User: A leucine sits on a strand of my target, next to a helix, and a minibinder is modelled across both. The target is an adenylate/guanylate cyclase domain-containing protein from a Chloroflexota bacterium, possibly just one domain of it.

Target: MSLPTGTVTFFFSDIEGSTRLIQQLGERYPDVLLAHHTVLRQALAEHGGSELRTEGDSFFIVFGSALDACSGAAAAQQALQSHAWPEGGRVQVRIGLHTGEATLVGNEYLGLDVHRRCSSRKRRARSSITCFHPA

Starting binder: MIEKSFEEMLKEAEEVVDSIEPGEEVEFDMGKAIGTVRLDEEDADTLELLIYDKETGQRTQLFAYGENGKEVAKAFLEVAIDKALQ

Computed backbone of the complex, before any changes:
């Protein structure tokens, strides 16, 4: 379908503790990563999400409304928690949402700086929340 | 006694979100679930959002970033209220 324009909501996620998970699962990690992709894609698409990019354990999705993004995020977390993961392979994700104005040219959003709008990195207190992590 | 409608509950929640102060945490007990919204102490554009489902123990944690973070928080509460009324 067409990607949304105007005011949109971006969804970002990555796997919490992915380094430890890779070490614990070894050769099984690719299958767990694939299952995580499948679970997220289904939940997010059912709520109107359009996948923009997947890089390793990181997802980048756009929604036409904050309501749909929140519904999709909740469904995704519930689906991950209900999924039958192998021992030591339970996947948990950190999800961030950002609503803003987006300009779409073709299939690419121009001027997108959502990662730079994540703000708390300058604060070093452990209660701080970092918006995004490199996988 | 007349129960509040979905729209009345949402409007009240939205007004609370609009008035939230840095470092403040607001809890919304919706019977079957508890919703929590916290505005970051130092970054007025970052909110932490949590739904705890009392029946299943499931937790939904989201972070809302950017100048429209309160808009996302309001949408989050709408989802939570709708689910609680089911």
């Amino acid at each position: 379908m067409s990607l949304p324009t105007g005011t949109v909501t971006f969804f970002f996620s990555d796997i919490e503790g992915s380094t430890r998970l890779i070490q614990q699962l070894g050769e099984r990690y690719p299958d767990v990563l694939l299952a995580h992709h499948t679970v997220l894609r289904q939940a997010l698409a059912e709520h109107g999400g359009s996948e923009l990019r997947t890089e390793g354990d990181s997802f980048f999705i756009v929604f036409g409304s904050a309501l749909d993004a929140c519904s999709g995020a909740a469904a995704a977390q519930q689906a991950l928690q209900s999924h039958a993961w192998p021992e030591g392979g339970r996947v948990q994700v950190r999800i961030g949402l950002h609503t803003g104005e987006a300009t779409l040219v073709g299939n690419e959003y121009l001027g997108l700086d959502v990662h730079r709008r994540c703000s708390s990195r300058k604060r070093r207190a452990r209660s701080s929340i970092t918006c995004f992590h490199p996988a | 006694m007349i129960e509040k409608s979905f729209e009345e509950m949402l409007k009240e929640a939205e007004e609370v979100v609009d008035s939230i102060e840095p470092g403040e945490e607001v809890e919304f007990d919706m019977g079957k679930a508890i919703g929590t919204v916290r505005l970051d102490e130092e970054d007025a554009d970052t909110l932490e959002l949590l739904i705890y489902d009392k029946e299943t123990g499931q937790r939904t944690q989201l972070f809302a970033y950017g100048e429209n973070g309160k808009e996302v928080a309001k949408a989050f509460l709408e989802v939570a209220i709708d689910k609680a009324l089911q």

How do they fit together?

Expert: All structures and binding effects here are computed from modelled interfaces, and none is measured. The leucine is target Leu97. The binder's fourth strand pairs backbone to backbone with it and with target Ile95, while the binder's second helix lies against the target helix carrying Ala66, Cys70 and Ser71. Each variant is compared with the parent sequence, the best design so far.

User: What happens with the binder substitutions R59E, F63Y and E67N?

Expert: Predicted affinity decreases sharply, so the parent sequence stays. Binder Arg59 normally makes a backbone hydrogen bond to target Gln81, Phe63 pairs with the target strand, and loop residue Glu67 has no steady partner. The variant has no reliable pose, leaving the cause open.

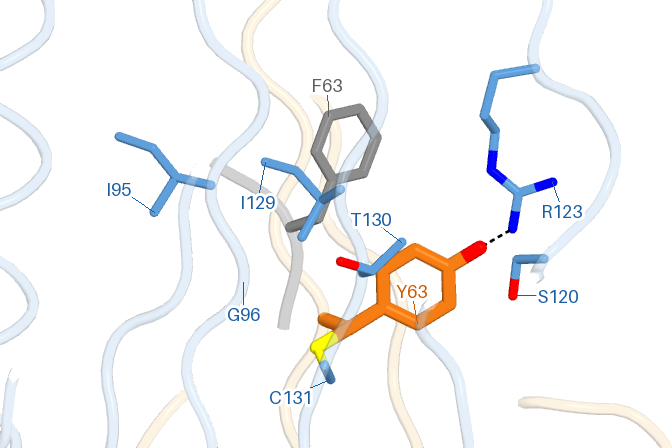
F63Y near target Ile95, Gly96 and Ile129, with the old side chain gray, the new one orange and target residues blue. Only one of the repeated predictions is pictured each time, with dashes for its possible hydrogen bonds; the discussion ignores those that don't recur across predictions.

User: And Y65E, N68D and A75G?

Expert: These come out behind in the prediction. Binder Tyr65 lies on target Gly96, Cys131 and Phe132 and pairs with Leu97, whereas glutamate only rests on target His98. Binder Asp68 loses asparagine's hydrogen bond to target Thr99, and Gly75 gives up target Ala66. Smaller side chains probably leave the surface less well covered.

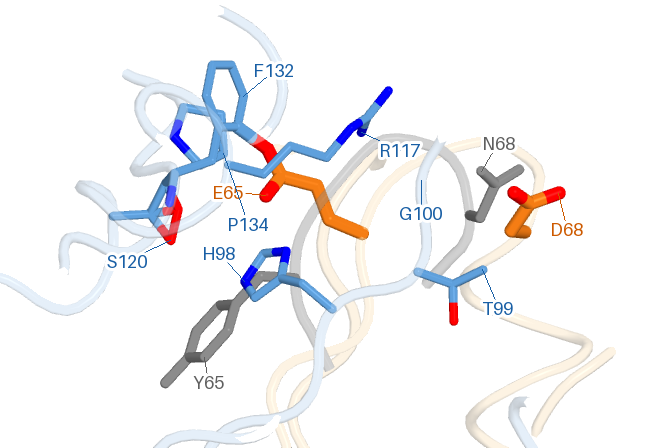
Y65E and N68D near target His98, Thr99 and Phe132.

User: What about D40V, A64R and V72I?

Expert: The prediction is a large loss, with no dependable pose. Binder Asp40 has no lasting contact, but Ala64 grazes target Leu97 and Val72 packs against it. Larger residues may crowd that leucine.

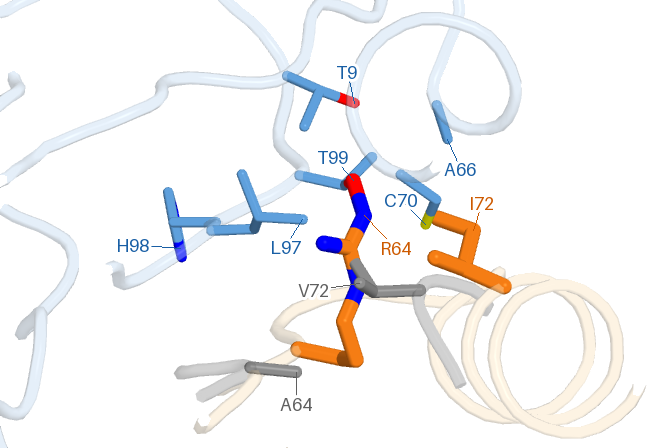
V72I and A64R around target Leu97, Ala66 and Cys70.

User: How do Q58K, F63Y and N68R fare?

Expert: Predicted affinity increases, and this becomes the parent sequence. Binder Arg68 stays against target Thr99 and adds a salt bridge to Glu101, a plausible source of the gain. Binder Lys58 keeps the hydrogen bond to target Ser82 and adds packing on Gln81. Binder Tyr63 preserves the strand pairing while moving from target Arg94 to Ile129. Binder Lys83 loses its bond to target Gln78 as the pose shifts. No substitution can take sole credit.

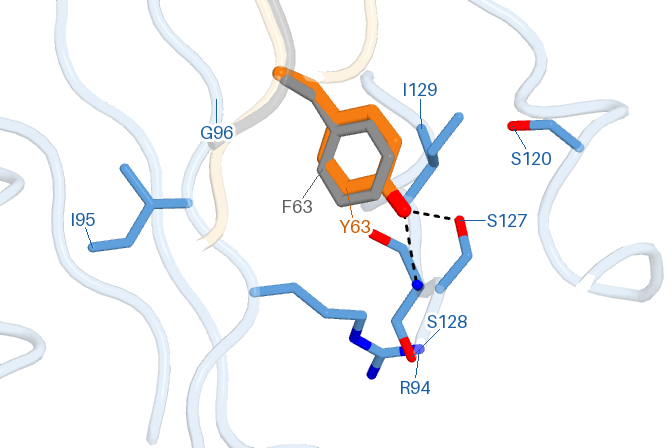
F63Y near target Arg94, Ile95 and Ile129.

User: What do D43N and L62F do?

Expert: They are predicted to be very damaging. Binder Asp43 is a loop residue without a steady partner, while Leu62 nestles against target Ile95 and Leu97. A rigid ring may not fit there, though no trustworthy pose emerges to show it.

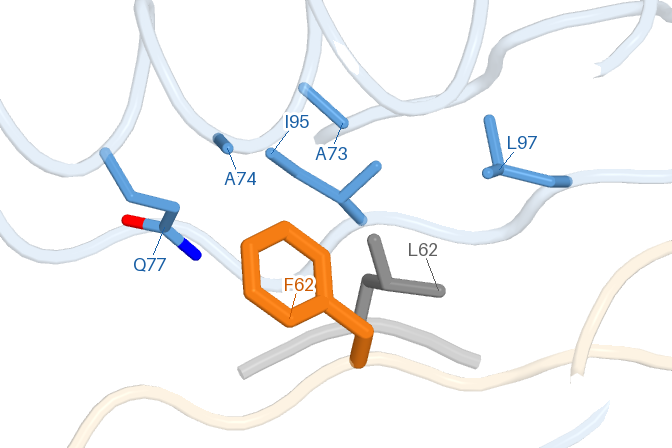
L62F near target Ala73, Ile95 and Leu97.

User: And M1P, I51R and K83Y?

Expert: That variant comes out far ahead in the prediction and replaces the parent sequence. Binder position 1 stays out of contact. Arg51, on the binder's third strand, and Tyr83, on its second helix, now brush target Gln78. In the shifted pose, binder Tyr65 gains a backbone hydrogen bond to target His98, while Leu62 leaves target Leu97 and Phe76 leaves target Cys70. These contacts hardly explain so large a gain.

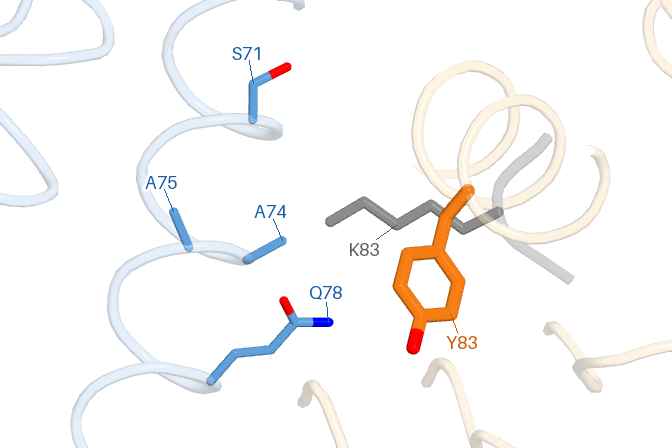
K83Y near target Ala74 and Gln78.

User: What about T60W, L62W and Y65N, all on the fourth strand?

Expert: The binder is much less likely to bind, by the model. Its Trp60 adds contacts with target Gln78 and Gln81, Trp62 trades target Ala73 for Gln77, and Asn65 keeps the pairing but leaves target Gly96 and Ile129. Backbone bonds to target Gln77 and Gln81 disappear, as does the Glu101 salt bridge. The bulky rings may push the strand out of place.

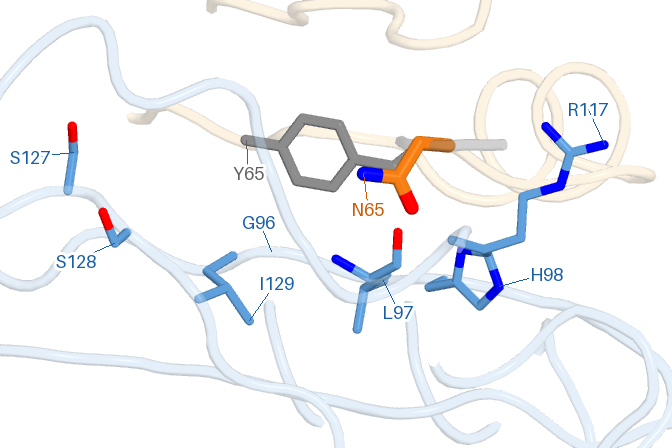
Y65N near target Gly96, Leu97 and His98.

User: How about R59P with T60V?

Expert: A large predicted loss follows. Binder Pro59 loses the backbone bond to target Gln81, and Val60 lacks threonine's packing on target Ala74 and Gln77. Proline has no amide hydrogen and suits strands poorly, which may loosen this stretch.

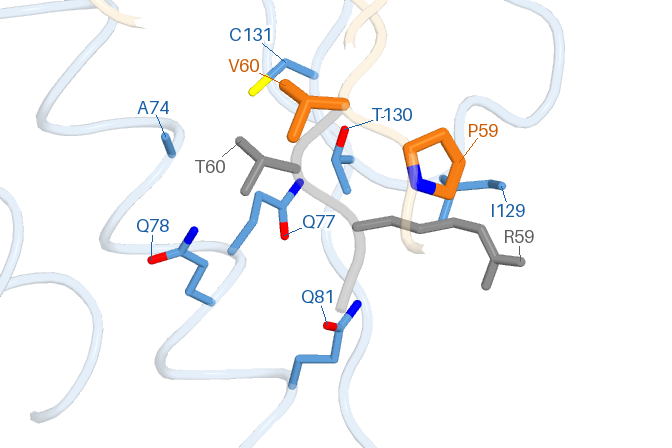
T60V and R59P near target Ala74, Gln77 and Gln81.

User: And R59K with V79H?

Expert: The pair is predicted to be advantageous and is carried forward. Binder Lys59 retains the backbone bond to target Gln81. Binder His79 covers target Cys70 and Ser71 as valine does, but also reaches Ala74 and hydrogen bonds to Ser71, so a polar ring seems to suit this partly polar patch. The pose adjusts, giving binder Arg51 a hydrogen bond to target Gln78 and returning Phe76 to target Cys70, although Lys58 and Ala75 lose some packing.

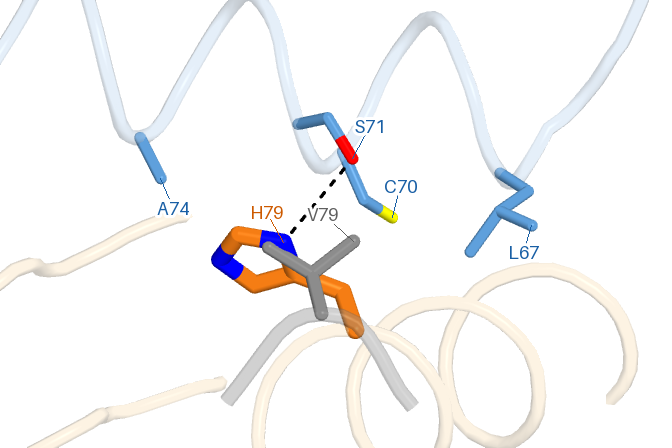
V79H near target Cys70, Ser71 and Ala74.

User: What comes of R51N, R68E and E78Y?

Expert: Predicted affinity falls steeply, and the model finds no convincing pose. Binder Glu68 would bring a like charge to target Glu101, and Asn51 may be too short to reach target Gln78. Tyrosine also replaces the binder glutamate resting on target Leu67.

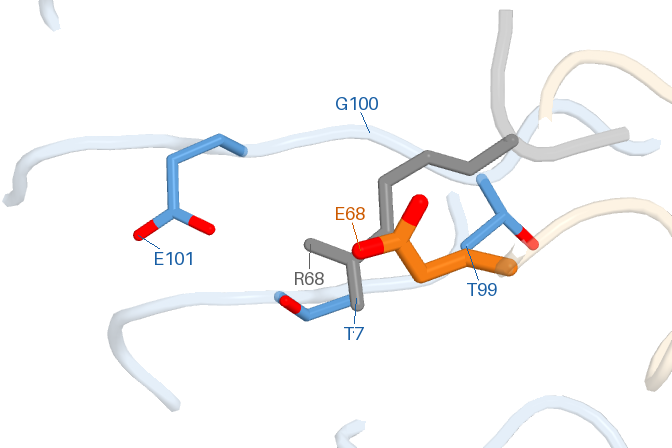
R68E near target Thr99 and Glu101.

User: What about R51K, L62E and V72P?

Expert: They finish far behind in the prediction, without a reliable pose. Binder Glu62 would put charge against nonpolar target Ala73 and Ile95, Pro72 could distort the helix over target Leu97, and Lys51 may not reproduce arginine's bond to target Gln78.

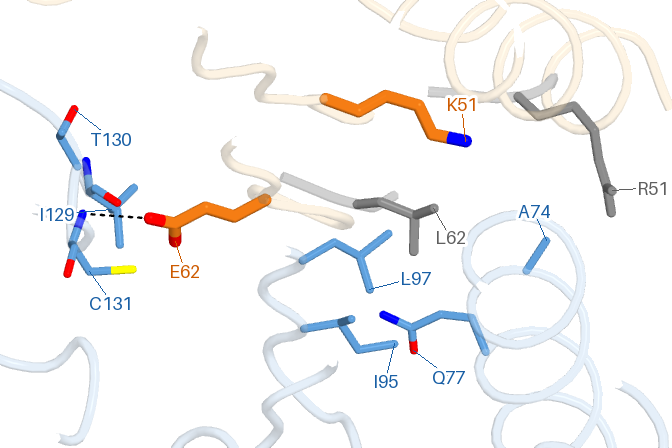
L62E and R51K near target Ala74, Ile95 and Leu97.

User: And K58R with Y63F?

Expert: The model makes binding much less likely and offers no firm pose. Binder Lys58 only skims target Gln81, and Tyr63 pairs through its backbone while leaning on target Arg94. Phenylalanine does the same in the starting design, so the contacts leave this result unexplained.

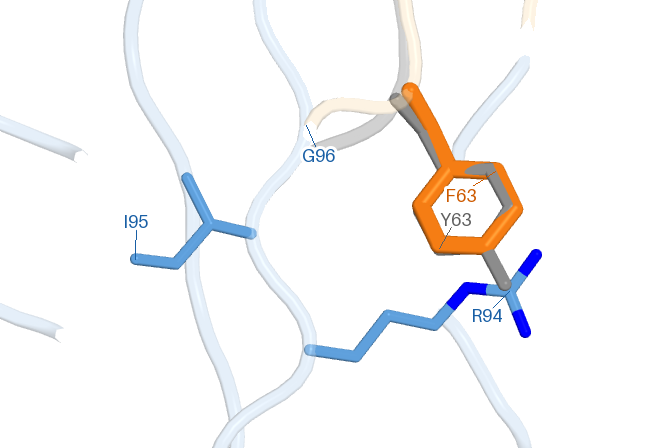
Y63F near target Arg94, Ile95 and Gly96, with the variant laid onto the earlier design's pose.

User: How do K58L, V72L and A75I compare?

Expert: Predicted affinity drops greatly. Each new side chain touches more of the target: Leu58 meets Gln78 and Gln81, Leu72 extends from Leu97 to His98 and Thr99, and Ile75 spreads from Ala66 to Leu67 and Cys70. Yet the binder shifts, losing Arg51's hydrogen bond, Leu62's contact with target Ala73 and Phe76's with target Cys70. Added bulk probably unseats the helix.

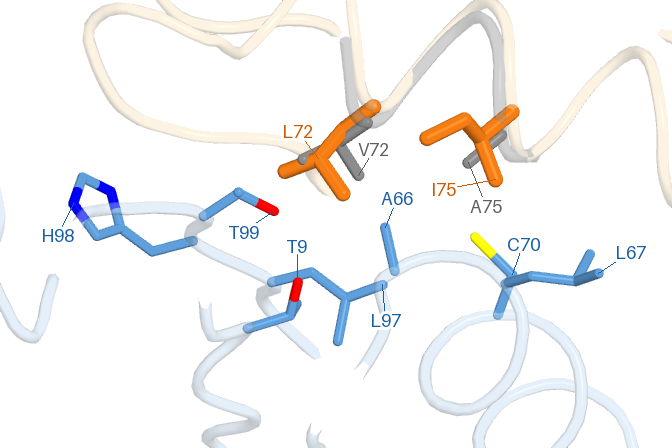
V72L and A75I near target Ala66, Cys70 and Leu97.

User: What of K58Q and R68H?

Expert: This is predicted to be highly damaging. Binder Gln58 gains a hydrogen bond to target Gln77, but His68 loses target Thr99 and Glu101, perhaps because it is shorter and mostly uncharged. The shifted binder forms new backbone bonds to target Gln92 and Ile95, while those from Arg51 to target Gln78 and Lys59 to target Gln81 break.

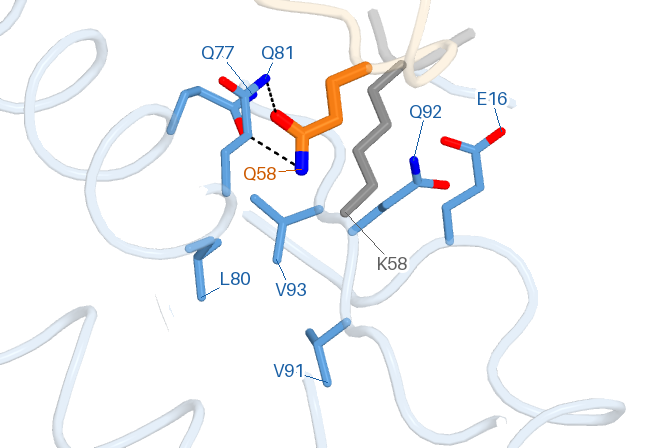
K58Q near target Gln77 and Gln81, with the old binder laid onto the new pose.

User: And R51E, F76M and E78R?

Expert: The result is a heavy predicted loss, with no credible pose. The substitutions replace the binder side chains that meet target Gln78, Cys70 and Leu67, respectively. Either charge reversal, or the missing aromatic ring, could be responsible.

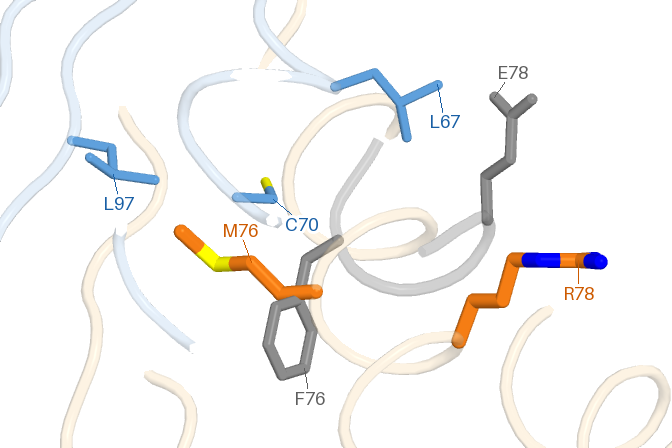
F76M and E78R near target Leu67, Cys70 and Leu97.

User: What happens with R68K and A75G?

Expert: They come out well behind in the prediction. Binder Lys68 still rests on target Thr99 but forms no salt bridge, suggesting that positive charge alone is insufficient. Binder Gly75 loses target Ala66 and may weaken the helix. Arg51's hydrogen bond and His79's contact with target Ala74 also go.

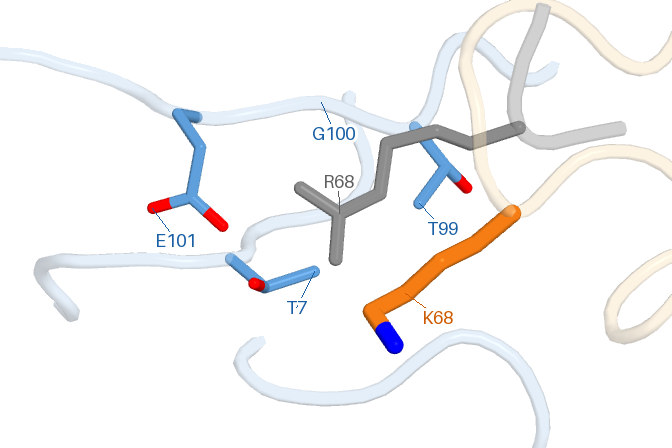
R68K near target Thr99 and Glu101.

User: And R68Y with E78Q?

Expert: Predicted affinity decreases substantially. Binder Tyr68 lies on target Thr99 and Gly100 but cannot form the salt bridge to Glu101. Binder Gln78 keeps glutamate's packing on target Leu67, while Arg51 loses its hydrogen bond. The missing polar contacts are the likely cost.

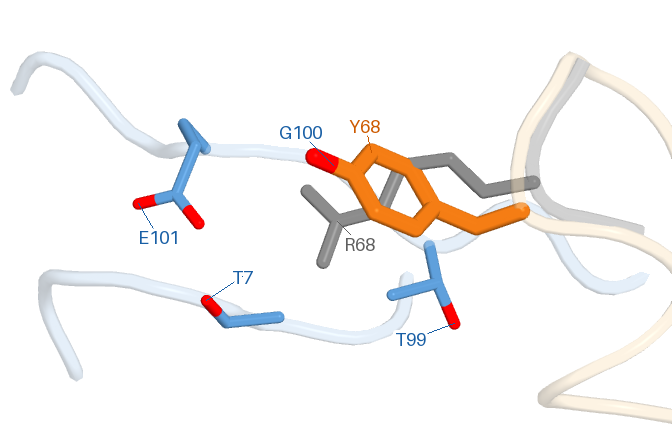
R68Y near target Thr99, Gly100 and Glu101.

User: Which design is best overall?

Expert: The one carrying M1P, I51R, Q58K, R59K, F63Y, N68R, V79H and K83Y. Its predicted affinity is far above the start's, and its modelled interface is confident, including a salt bridge from binder Asp45 to target Arg117.

Final binder: PIEKSFEEMLKEAEEVVDSIEPGEEVEFDMGKAIGTVRLDEEDADTLELLRYDKETGKKTQLYAYGERGKEVAKAFLEHAIDYALQ

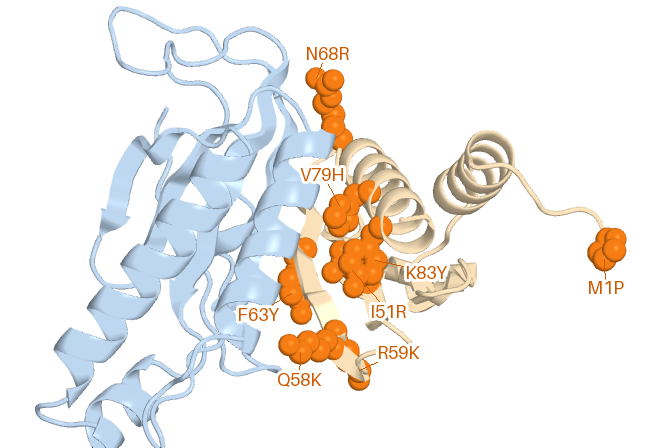
The final complex, with the target pale blue, the binder pale orange and side chains that differ from the start as orange spheres.

User: So what does this target want from a binder?

Expert: The predictions favor a binder strand, positions 59 to 65, that pairs with target Ile95 and Leu97 and makes backbone bonds to Gln77 and Gln81. It carries a compact threonine at 60, leucine at 62 and tyrosines at 63 and 65. The binder helix fares best with small Val72 and Ala75 against target Leu97 and Ala66, Phe76 on target Cys70, Glu78 on target Leu67, and His79 bonding to target Ser71. Arginines at binder positions 51 and 68 reach target Gln78 and Glu101.

The predictions disfavor extra bulk at binder positions 60, 62, 64, 72 and 75, charge at 62, proline at 59 or 72, glycine at 75, and replacing either arginine. Since every variant combines substitutions, these preferences remain inferences.